# Redesigning a minibinder against NADH-quinone oxidoreductase subunit I

The binder covered a surface of bacterial NADH-quinone oxidoreductase subunit I made up of the C-terminal strand, two short helical segments and the loops beside them. Nothing was measured in a lab: the structures and the effect of every substitution were computational predictions.

Target sequence: MAKVTINENRCKGCKLCISVCPKKIIIVQDKLNSKGFHPVGISDMEKCIGCAFCAMMCPDCVIEVEK

Starting binder, 93 residues: DPSGRTIRYGNYRKDGKRYVKMIIYDKNGNPILRLDPADLSSSKYFSKSDIKIILKMLKDQKSLVRKNGLSDDLLKMIEENEKLYLEYLLKNQ

In silico complex, binder last:
């Protein structure tokens, strides 16, 4: 079972990871992190296929994928 | 997969450049392969069956990029990882 871990406090909400998720399970959250950005999160972890595209594309290096 | 292995992906930044890092763990949680673009020699163990699994994974990743119309930049990253694994295989087999 695949798992995505996001360091929400370092996420700037750039949305690049959303554009590369083939399952379209990455969303921008309503909450603000400690730096004033809306971090991304995973809407349905069970649908994650572990492709790691989000981790590859993140310019802030805040995503890890375990498969 | 009967191997019980896990794969962790991340990236890190060095000198203004971003590098994709991958670590493969055995069923007991021990790292057995660390793919770092700057140093591929850090692997503890790398079997023929491990290589076949990794190459199939990269092939599936390329297929996913094409099927979903994802960016060429992502395809290039996957192809670079594939090249590193193939070079490692040739040097160590």
């Amino acid at each position: 079972m695949a798992k995505v871990t996001i360091n929400e406090n370092r996420c700037k909400g750039c949305k690049l990871c959303i554009s590369v998720c083939p399952k379209k399970i990455i969303i921008v959250q309503d909450k603000l992190n400690s730096k004033g950005f809306h971090p991304v999160g995973i809407s349905d972890m069970e649908k994650c296929i572990g492709c790691a595209f989000c981790a590859m594309m993140c310019p802030d290096c805040v995503i890890e994928v375990e498969k | 997969d009967p191997s019980g292995r896990t794969i962790r992906y991340g990236n890190y930044r060095k000198d203004g450049k971003r590098y994709v890092k991958m670590i493969i763990y055995d069923k007991n949680g021990n790292p057995i392969l660390r793919l770092d673009p700057a140093d591929l020699s850090s692997s503890k163990y790398f079997s023929k069956s491990d290589i076949k699994i990794i190459l199939k994974m990269l092939k599936d990743q390329k297929s996913l990029v094409r099927k979903n119309g994802l960016s060429d930049d992502l395809l290039k990253m996957i192809e670079e990882n594939e090249k590193l694994y193939l070079e490692y295989l040739l040097k160590n087999q």

In the starting model, the binder's first strand paired with the backbone of target Val65 and Lys67, while its helices lay against target Phe53, Met56 and their neighbours. Each variant was built on and compared with the reference, meaning the best design up to that point.

## 1. Val20 to Phe and Met77 to Val

The takeaway for binder Val20 to Phe with Met77 to Val was that predicted binding held steady. Phe20, on the second strand, kept valine's contact with target Met56 and also reached target Ala52. In the second helix, the shorter Val77 only grazed Met56, where methionine had packed. A gain and a loss may have cancelled, and neither substitution was kept.

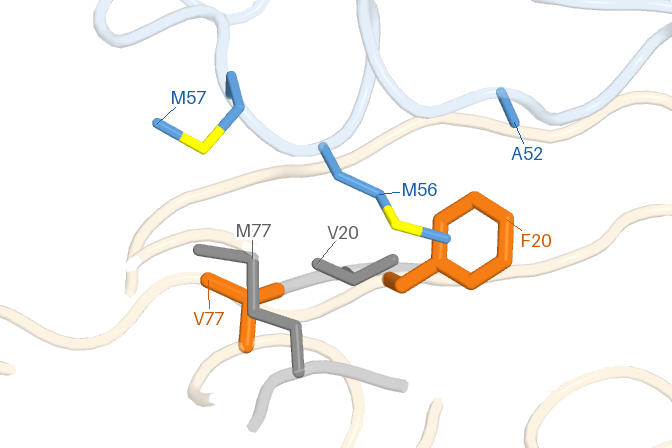
Binder Val20 to Phe and Met77 to Val, with old side chains in gray, new ones in orange, and target Ala52, Met56 and Met57 in blue. The close-ups each come from a single predicted structure, whose polar contacts are dashed; only those that persist from model to model count as bonds in the text.

## 2. Ile7 to Tyr and Val20 to Asp

When Ile7 to Tyr and Val20 to Asp were introduced into the reference, modelled binding was essentially unchanged. Tyr7 retained the first strand's backbone hydrogen bond to target Lys67 and added packing against it, while Asp20 gave up valine's contact with target Met56. Other contacts shifted in both directions, and the starting design remained the reference.

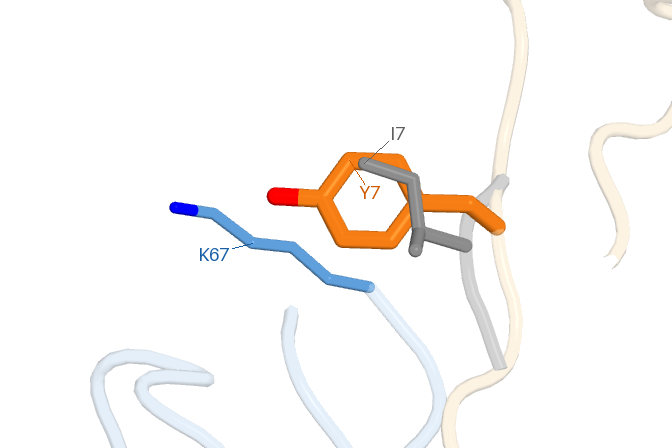
Binder Ile7 to Tyr beside target Lys67.

## 3. Tyr9 to Phe and Arg34 to Ser

With Tyr9 to Phe and Arg34 to Ser, the binder's predicted engagement with the target remained steady. Like tyrosine, Phe9 rested against target Ala52 and made a backbone hydrogen bond to target Val65, suggesting that the hydroxyl was dispensable. Position 34, on the third strand, had no stable target contact in either form. Both substitutions were dropped.

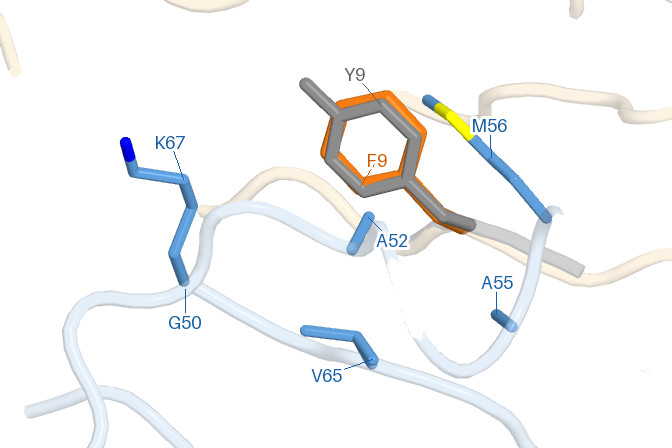
Binder Tyr9 to Phe among target Gly50, Ala52, Ala55, Met56, Val65 and Lys67.

## 4. Gly10 to Lys and Asn11 to Ala

For binder Gly10 to Lys with Asn11 to Ala, the result was improved predicted binding. On the first strand, Gly10 had only brushed target Ile63, whereas Lys10 lay against target Glu64 and formed a salt bridge with it. Asn11 had hydrogen-bonded to the backbone of target Ala55 and Cys58 and packed against Cys61; Ala11 made only faint contact.

The new charge pair may have helped, or alanine may have avoided the cost of burying a polar amide. This variant could not separate the two, and both were carried forward.

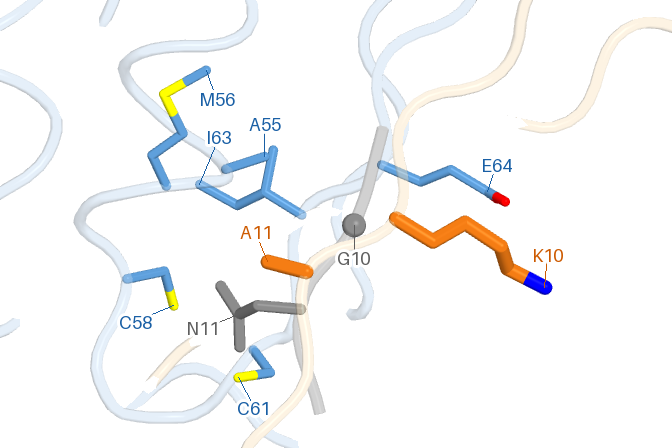
Binder Gly10 to Lys and Asn11 to Ala near target Ala55, Cys58, Cys61, Ile63 and Glu64.

## 5. Ile78 to Gly

When Ile78 to Gly was introduced into the new reference, predicted binding weakened. Ile78, in the second helix, had packed against target Met56, and the variant could not be placed reliably on the target. Glycine removes a hydrophobic side chain and tends to destabilize helices, and either effect could account for the loss. Isoleucine was retained.

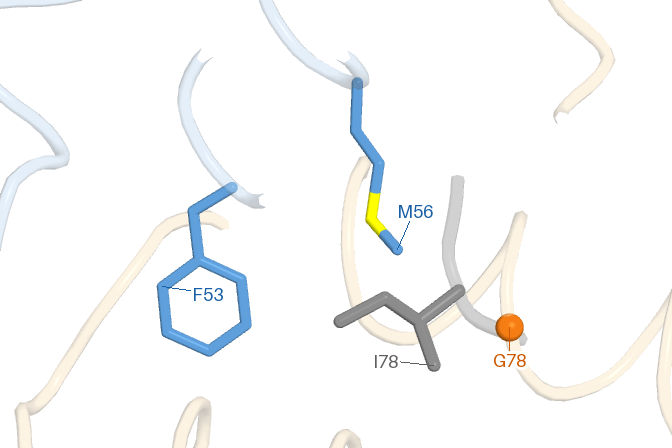
Binder Ile78 to Gly near target Phe53 and Met56.

## 6. Arg13 to Tyr and Ile78 to Thr

The binder's modelled engagement faded with Arg13 to Tyr and Ile78 to Thr. In the reference, Arg13 on the first strand hydrogen-bonded to the backbone of target Pro59, and Ile78 met target Met56. No dependable arrangement emerged for the variant, so its contacts were unknown. Losing arginine's reach or making position 78 smaller and more polar could each have hurt. The pair was discarded.

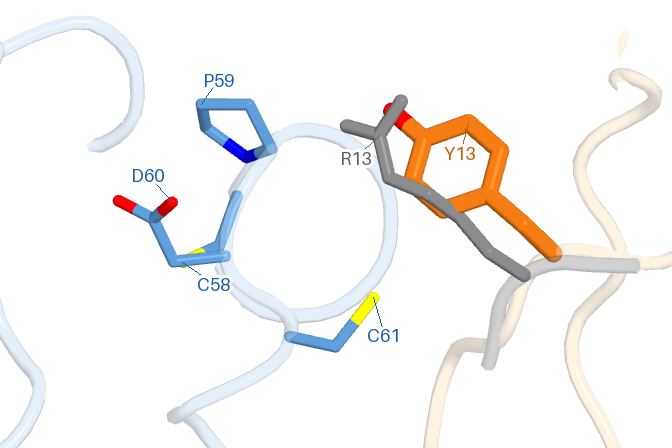
Binder Arg13 to Tyr beside target Cys58, Pro59, Asp60 and Cys61.

## 7. Arg8 to Lys

The takeaway for binder Arg8 to Lys was that computed binding held steady. In the reference, this first-strand arginine formed a salt bridge with target Glu64. Lysine lay against Glu64 without the bridge, while binder Ile7, Arg13 and Arg18 gained packing. The bridge therefore seemed either minor or easily compensated. Arg8 stayed.

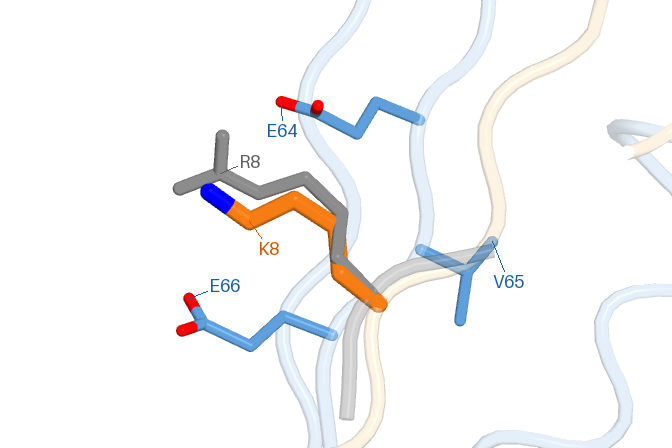
Binder Arg8 to Lys opposite target Glu64, Val65 and Glu66.

## 8. Tyr9 to Phe and Lys10 to Gly

When Tyr9 to Phe and Lys10 to Gly were made in the reference, predicted binding was left about the same. Phe9 reproduced tyrosine's contacts with target Ala52, Val65 and Lys67. Gly10 lost the salt bridge to target Glu64 and just skimmed Ile63. This hinted that Ala11 had mattered more than Lys10 in variant 4, although the accompanying ring change left some doubt. The reference stood.

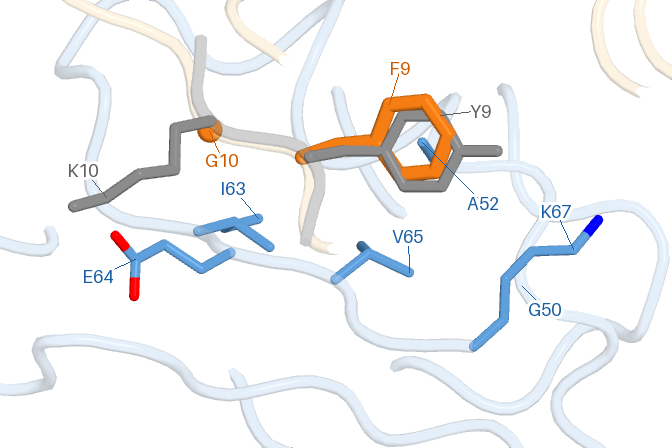
Binder Tyr9 to Phe and Lys10 to Gly near target Ala52, Ile63, Glu64, Val65 and Lys67.

## 9. Tyr9 to Met

The Tyr9 to Met variant's predicted engagement with the target intensified greatly. Binder Met9 kept the backbone hydrogen bond to target Val65 and the packing against target Ala52 and Lys67, but no longer packed against Val65. No added contact explained so large a gain. A slim, flexible side chain may simply have fitted between the target's helix and strand better than either aromatic ring. Met9 joined the reference.

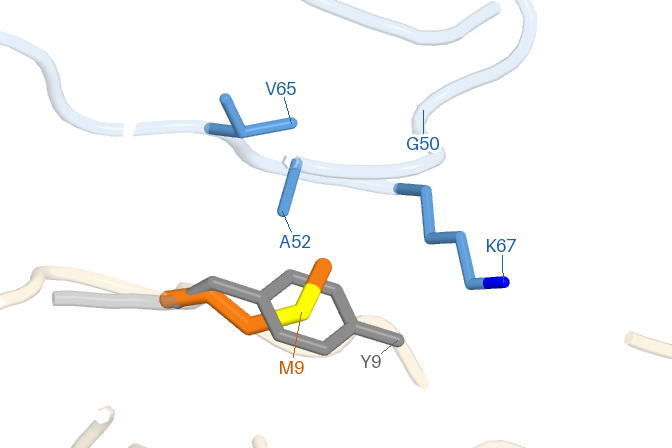
Binder Tyr9 to Met among target Gly50, Ala52, Val65 and Lys67.

## 10. Val65 to Met and Leu74 to Tyr

For binder Val65 to Met with Leu74 to Tyr, the finding was that predicted binding deteriorated sharply. Val65, in the binder's first helix, had rested on target Phe53, and Leu74, in the second, had nestled among target Val20, Phe53, Met56 and Met57. The variant yielded no trustworthy bound structure. Larger side chains plausibly crowded this hydrophobic patch, though neither was tested alone. Neither was kept.

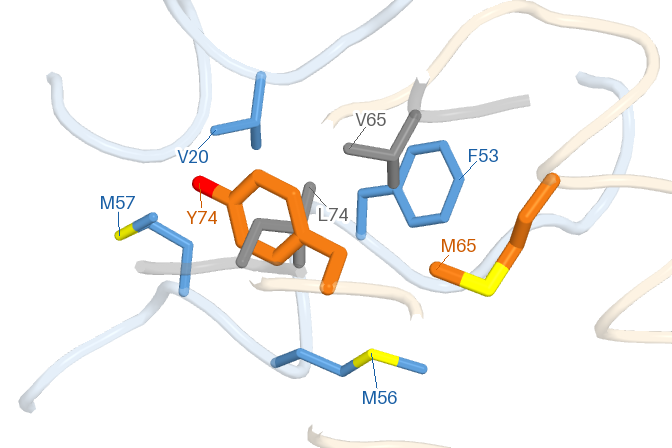
Binder Val65 to Met and Leu74 to Tyr near target Val20, Phe53, Met56 and Met57.

## 11. Lys10 to Gly and Met77 to Lys

When Lys10 to Gly and Met77 to Lys were introduced into the reference, modelled binding weakened. Lys10 by now touched the target only lightly, as did its replacement. Lys77 lay against target Met57, whereas methionine had packed against target Met56, and binder Met9 lost its packing with target Lys67. Since Gly10 had been tolerated in variant 8, a charge beside the target's methionines was the likelier cause. The variant was set aside.

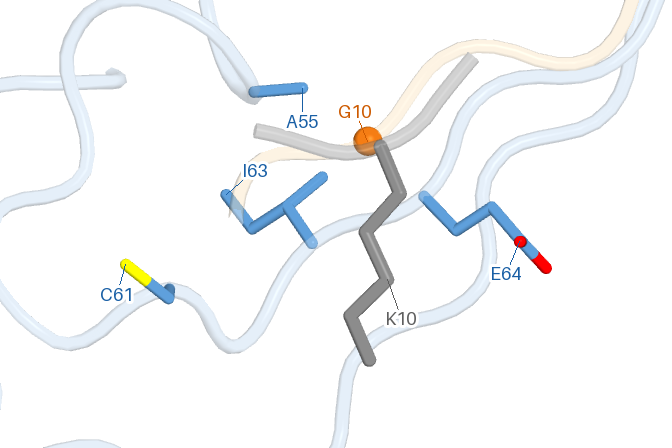
Binder Lys10 to Gly near target Ala55, Cys61, Ile63 and Glu64.

## 12. Arg13 to Asn and Ile78 to Ser

With Arg13 to Asn and Ile78 to Ser, the binder's computed engagement fell steeply. The shorter Asn13 lost the hydrogen bond to target Pro59 and scarcely reached target Cys61. Ser78 hardly touched target Met56, which also lost its contact with binder Val20. Poorer coverage of Met56 would fit the glycine and threonine results, but position 13 may have contributed too. Both substitutions were rejected.

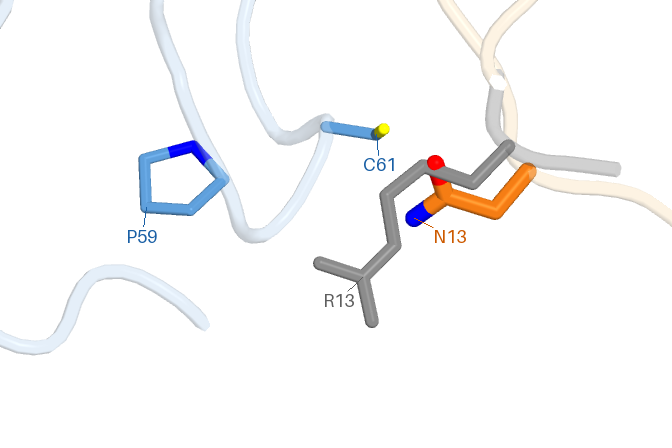
Binder Arg13 to Asn beside target Pro59 and Cys61.

## 13. Arg5 to Val and Val65 to Trp

The takeaway for binder Arg5 to Val with Val65 to Trp was a large loss of predicted binding. Arg5, in a loop, had only grazed target Lys67, and Val5 made no stable contact. Where binder Val65 had touched target Phe53, tryptophan also reached Cys51 and Met56 and hydrogen-bonded to the Cys51 backbone.

However, binder Gln61 and Leu64 both came off Phe53, and Gln61 exchanged its bond to Cys51 for bonds to target Gly50 and Lys67. The bulky indole probably made its contacts at its neighbours' expense. The reference was unchanged.

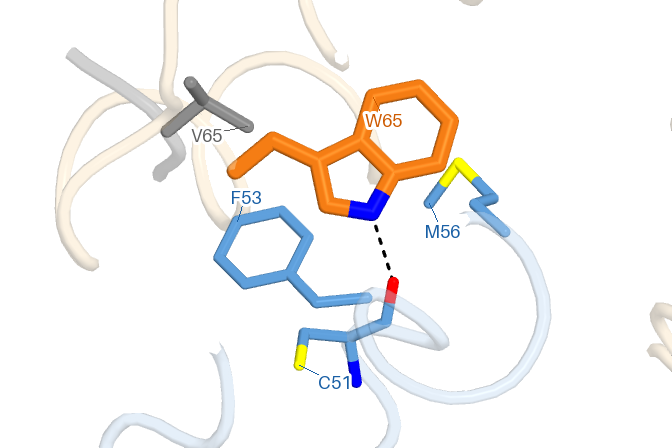
Binder Val65 to Trp near target Cys51, Phe53 and Met56, with the old binder overlaid on the new pose.

## 14. Leu84 to Met

When Leu84 to Met was introduced into the reference, predicted binding weakened. Neither side chain at this second-helix position made steady contact with the target. Binder Arg18 gained a hydrogen bond to the backbone of target Cys58, which did not explain the decline. An effect on the binder's own packing was possible, and Leu84 stayed.

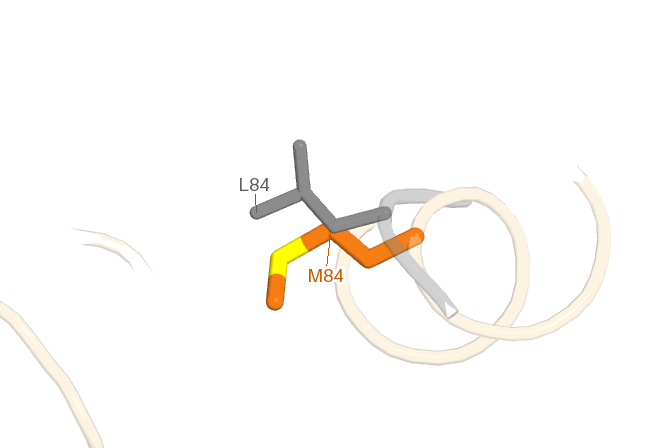
Binder Leu84 to Met, with no target residue close enough to be drawn.

## 15. Ala11 to Tyr and Ser71 to Tyr

The binder's modelled engagement faded severely with Ala11 to Tyr and Ser71 to Tyr. Both small residues had made only glancing contact. Tyr11 now pressed against target Ala55 and Met56, and Tyr71, in the loop between the helices, against target Val20. Meanwhile, binder Val20 lost target Met56, and binder Gln61 lost target Phe53. One or both rings may have wedged the surfaces apart, and neither was kept.

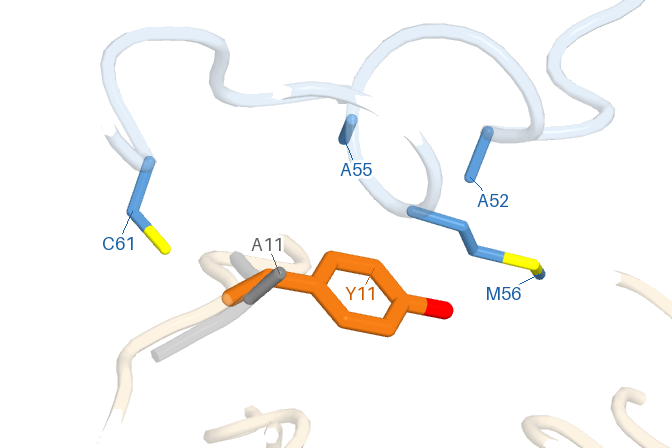
Binder Ala11 to Tyr among target Ala52, Ala55, Met56 and Cys61.

## 16. Tyr85 to Phe

For binder Tyr85 to Phe, the result was poorer predicted binding. Position 85, in the second helix, had no stable target contact before or after. Binder Arg18 lost a hydrogen bond to the backbone of target Met57 while the first strand gained packing, so the contacts gave no clear explanation. The hydroxyl may have supported the binder's fold. Tyrosine was retained.

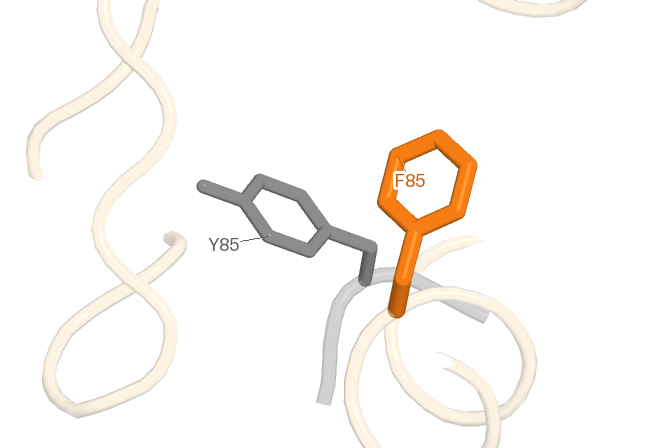
Binder Tyr85 to Phe, with no target residue near enough to appear.

## 17. Arg18 to Ile and Asn81 to Glu

When Arg18 to Ile and Asn81 to Glu were introduced into the reference, predicted binding improved. Arg18, on the second strand, had hydrogen-bonded to the backbone of target Met56 and Met57. Ile18 instead packed against target Cys61, and binder Ala11 settled onto target Ala55. Position 81, in the second helix, made no steady target contact in either form.

Isoleucine suits strands and nonpolar surfaces, while glutamate suits helices better than asparagine does, so either could have helped. Both were carried forward.

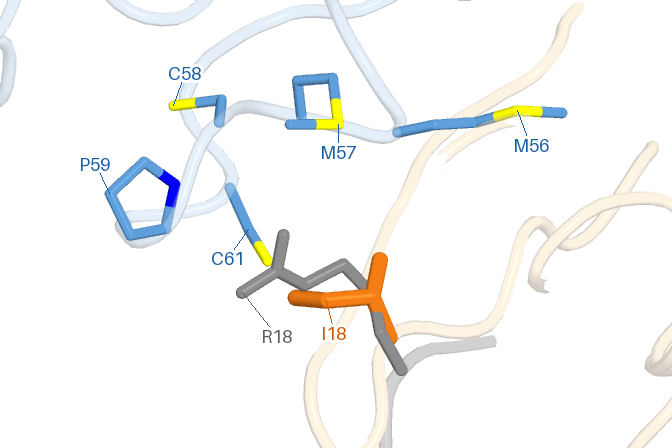
Binder Arg18 to Ile near target Met56, Met57, Cys58, Pro59 and Cys61.

## 18. Leu64 to Trp and Ile78 to Leu

With Leu64 to Trp and Ile78 to Leu, the binder's predicted engagement dropped sharply. In the first helix, Trp64 kept leucine's contact with target Phe53 but traded target Ile49 for Pro22. Leu78 still met target Met56 and also reached Phe53. Both positions remained hydrophobic, which pointed to a mismatch of shape around Phe53 without showing which substitution caused it. Neither was adopted.

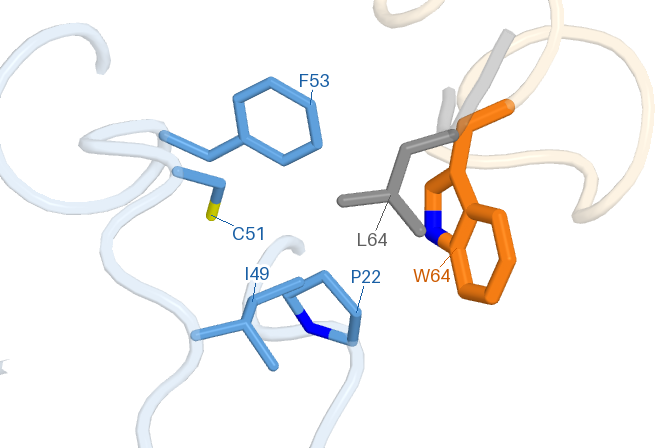
Binder Leu64 to Trp among target Pro22, Ile49, Cys51 and Phe53.

## The final design

Variant 17 was the best design overall, with a confidently modelled interface and far better predicted binding than the start. It carried Tyr9 to Met, Gly10 to Lys, Asn11 to Ala, Arg18 to Ile and Asn81 to Glu.

Final sequence: DPSGRTIRMKAYRKDGKIYVKMIIYDKNGNPILRLDPADLSSSKYFSKSDIKIILKMLKDQKSLVRKNGLSDDLLKMIEEEEKLYLEYLLKNQ

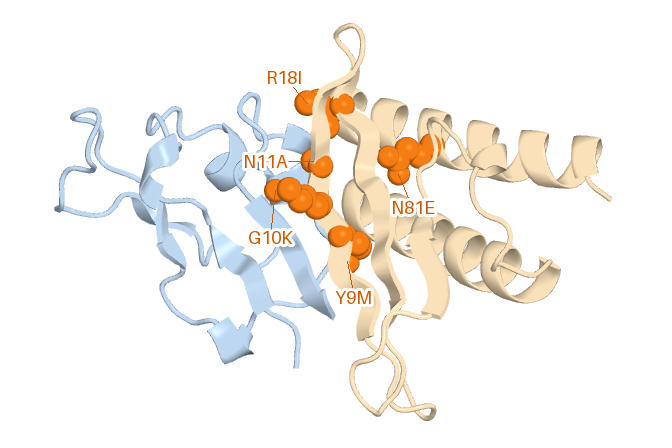
The final complex, with the target in pale blue, the binder in pale orange and the side chains that differ from the start as orange spheres.

## What this target wants from a binder

The predictions favored a binder strand paired with target Lys67 and Val65 through the backbone at positions 7 and 9. Methionine at binder position 9, facing target Ala52, gave the clearest single gain. A small Ala11 and a nonpolar Ile18, near target Ala55 and Cys61, were also favored, though each arrived with a second substitution. Binder Arg13 bonded to the backbone of target Pro59 but was never varied alone, and individual salt bridges to target Glu64 appeared optional.

Over target Phe53 and Met56, the predictions favored closely fitted, non-aromatic hydrophobic side chains: binder Leu64, Val65, Leu74 and Ile78, with Gln61, Leu70, Met77 and Val20 completing the cover. They argued against small or polar residues at binder position 78 and, on the evidence of paired substitutions, against a charge at 77 or large rings at 11, 64, 65, 71 and 74, even where those rings added contacts. They also favored keeping binder Leu84 and Tyr85, where conservative changes were costly despite the absence of steady contact with the target.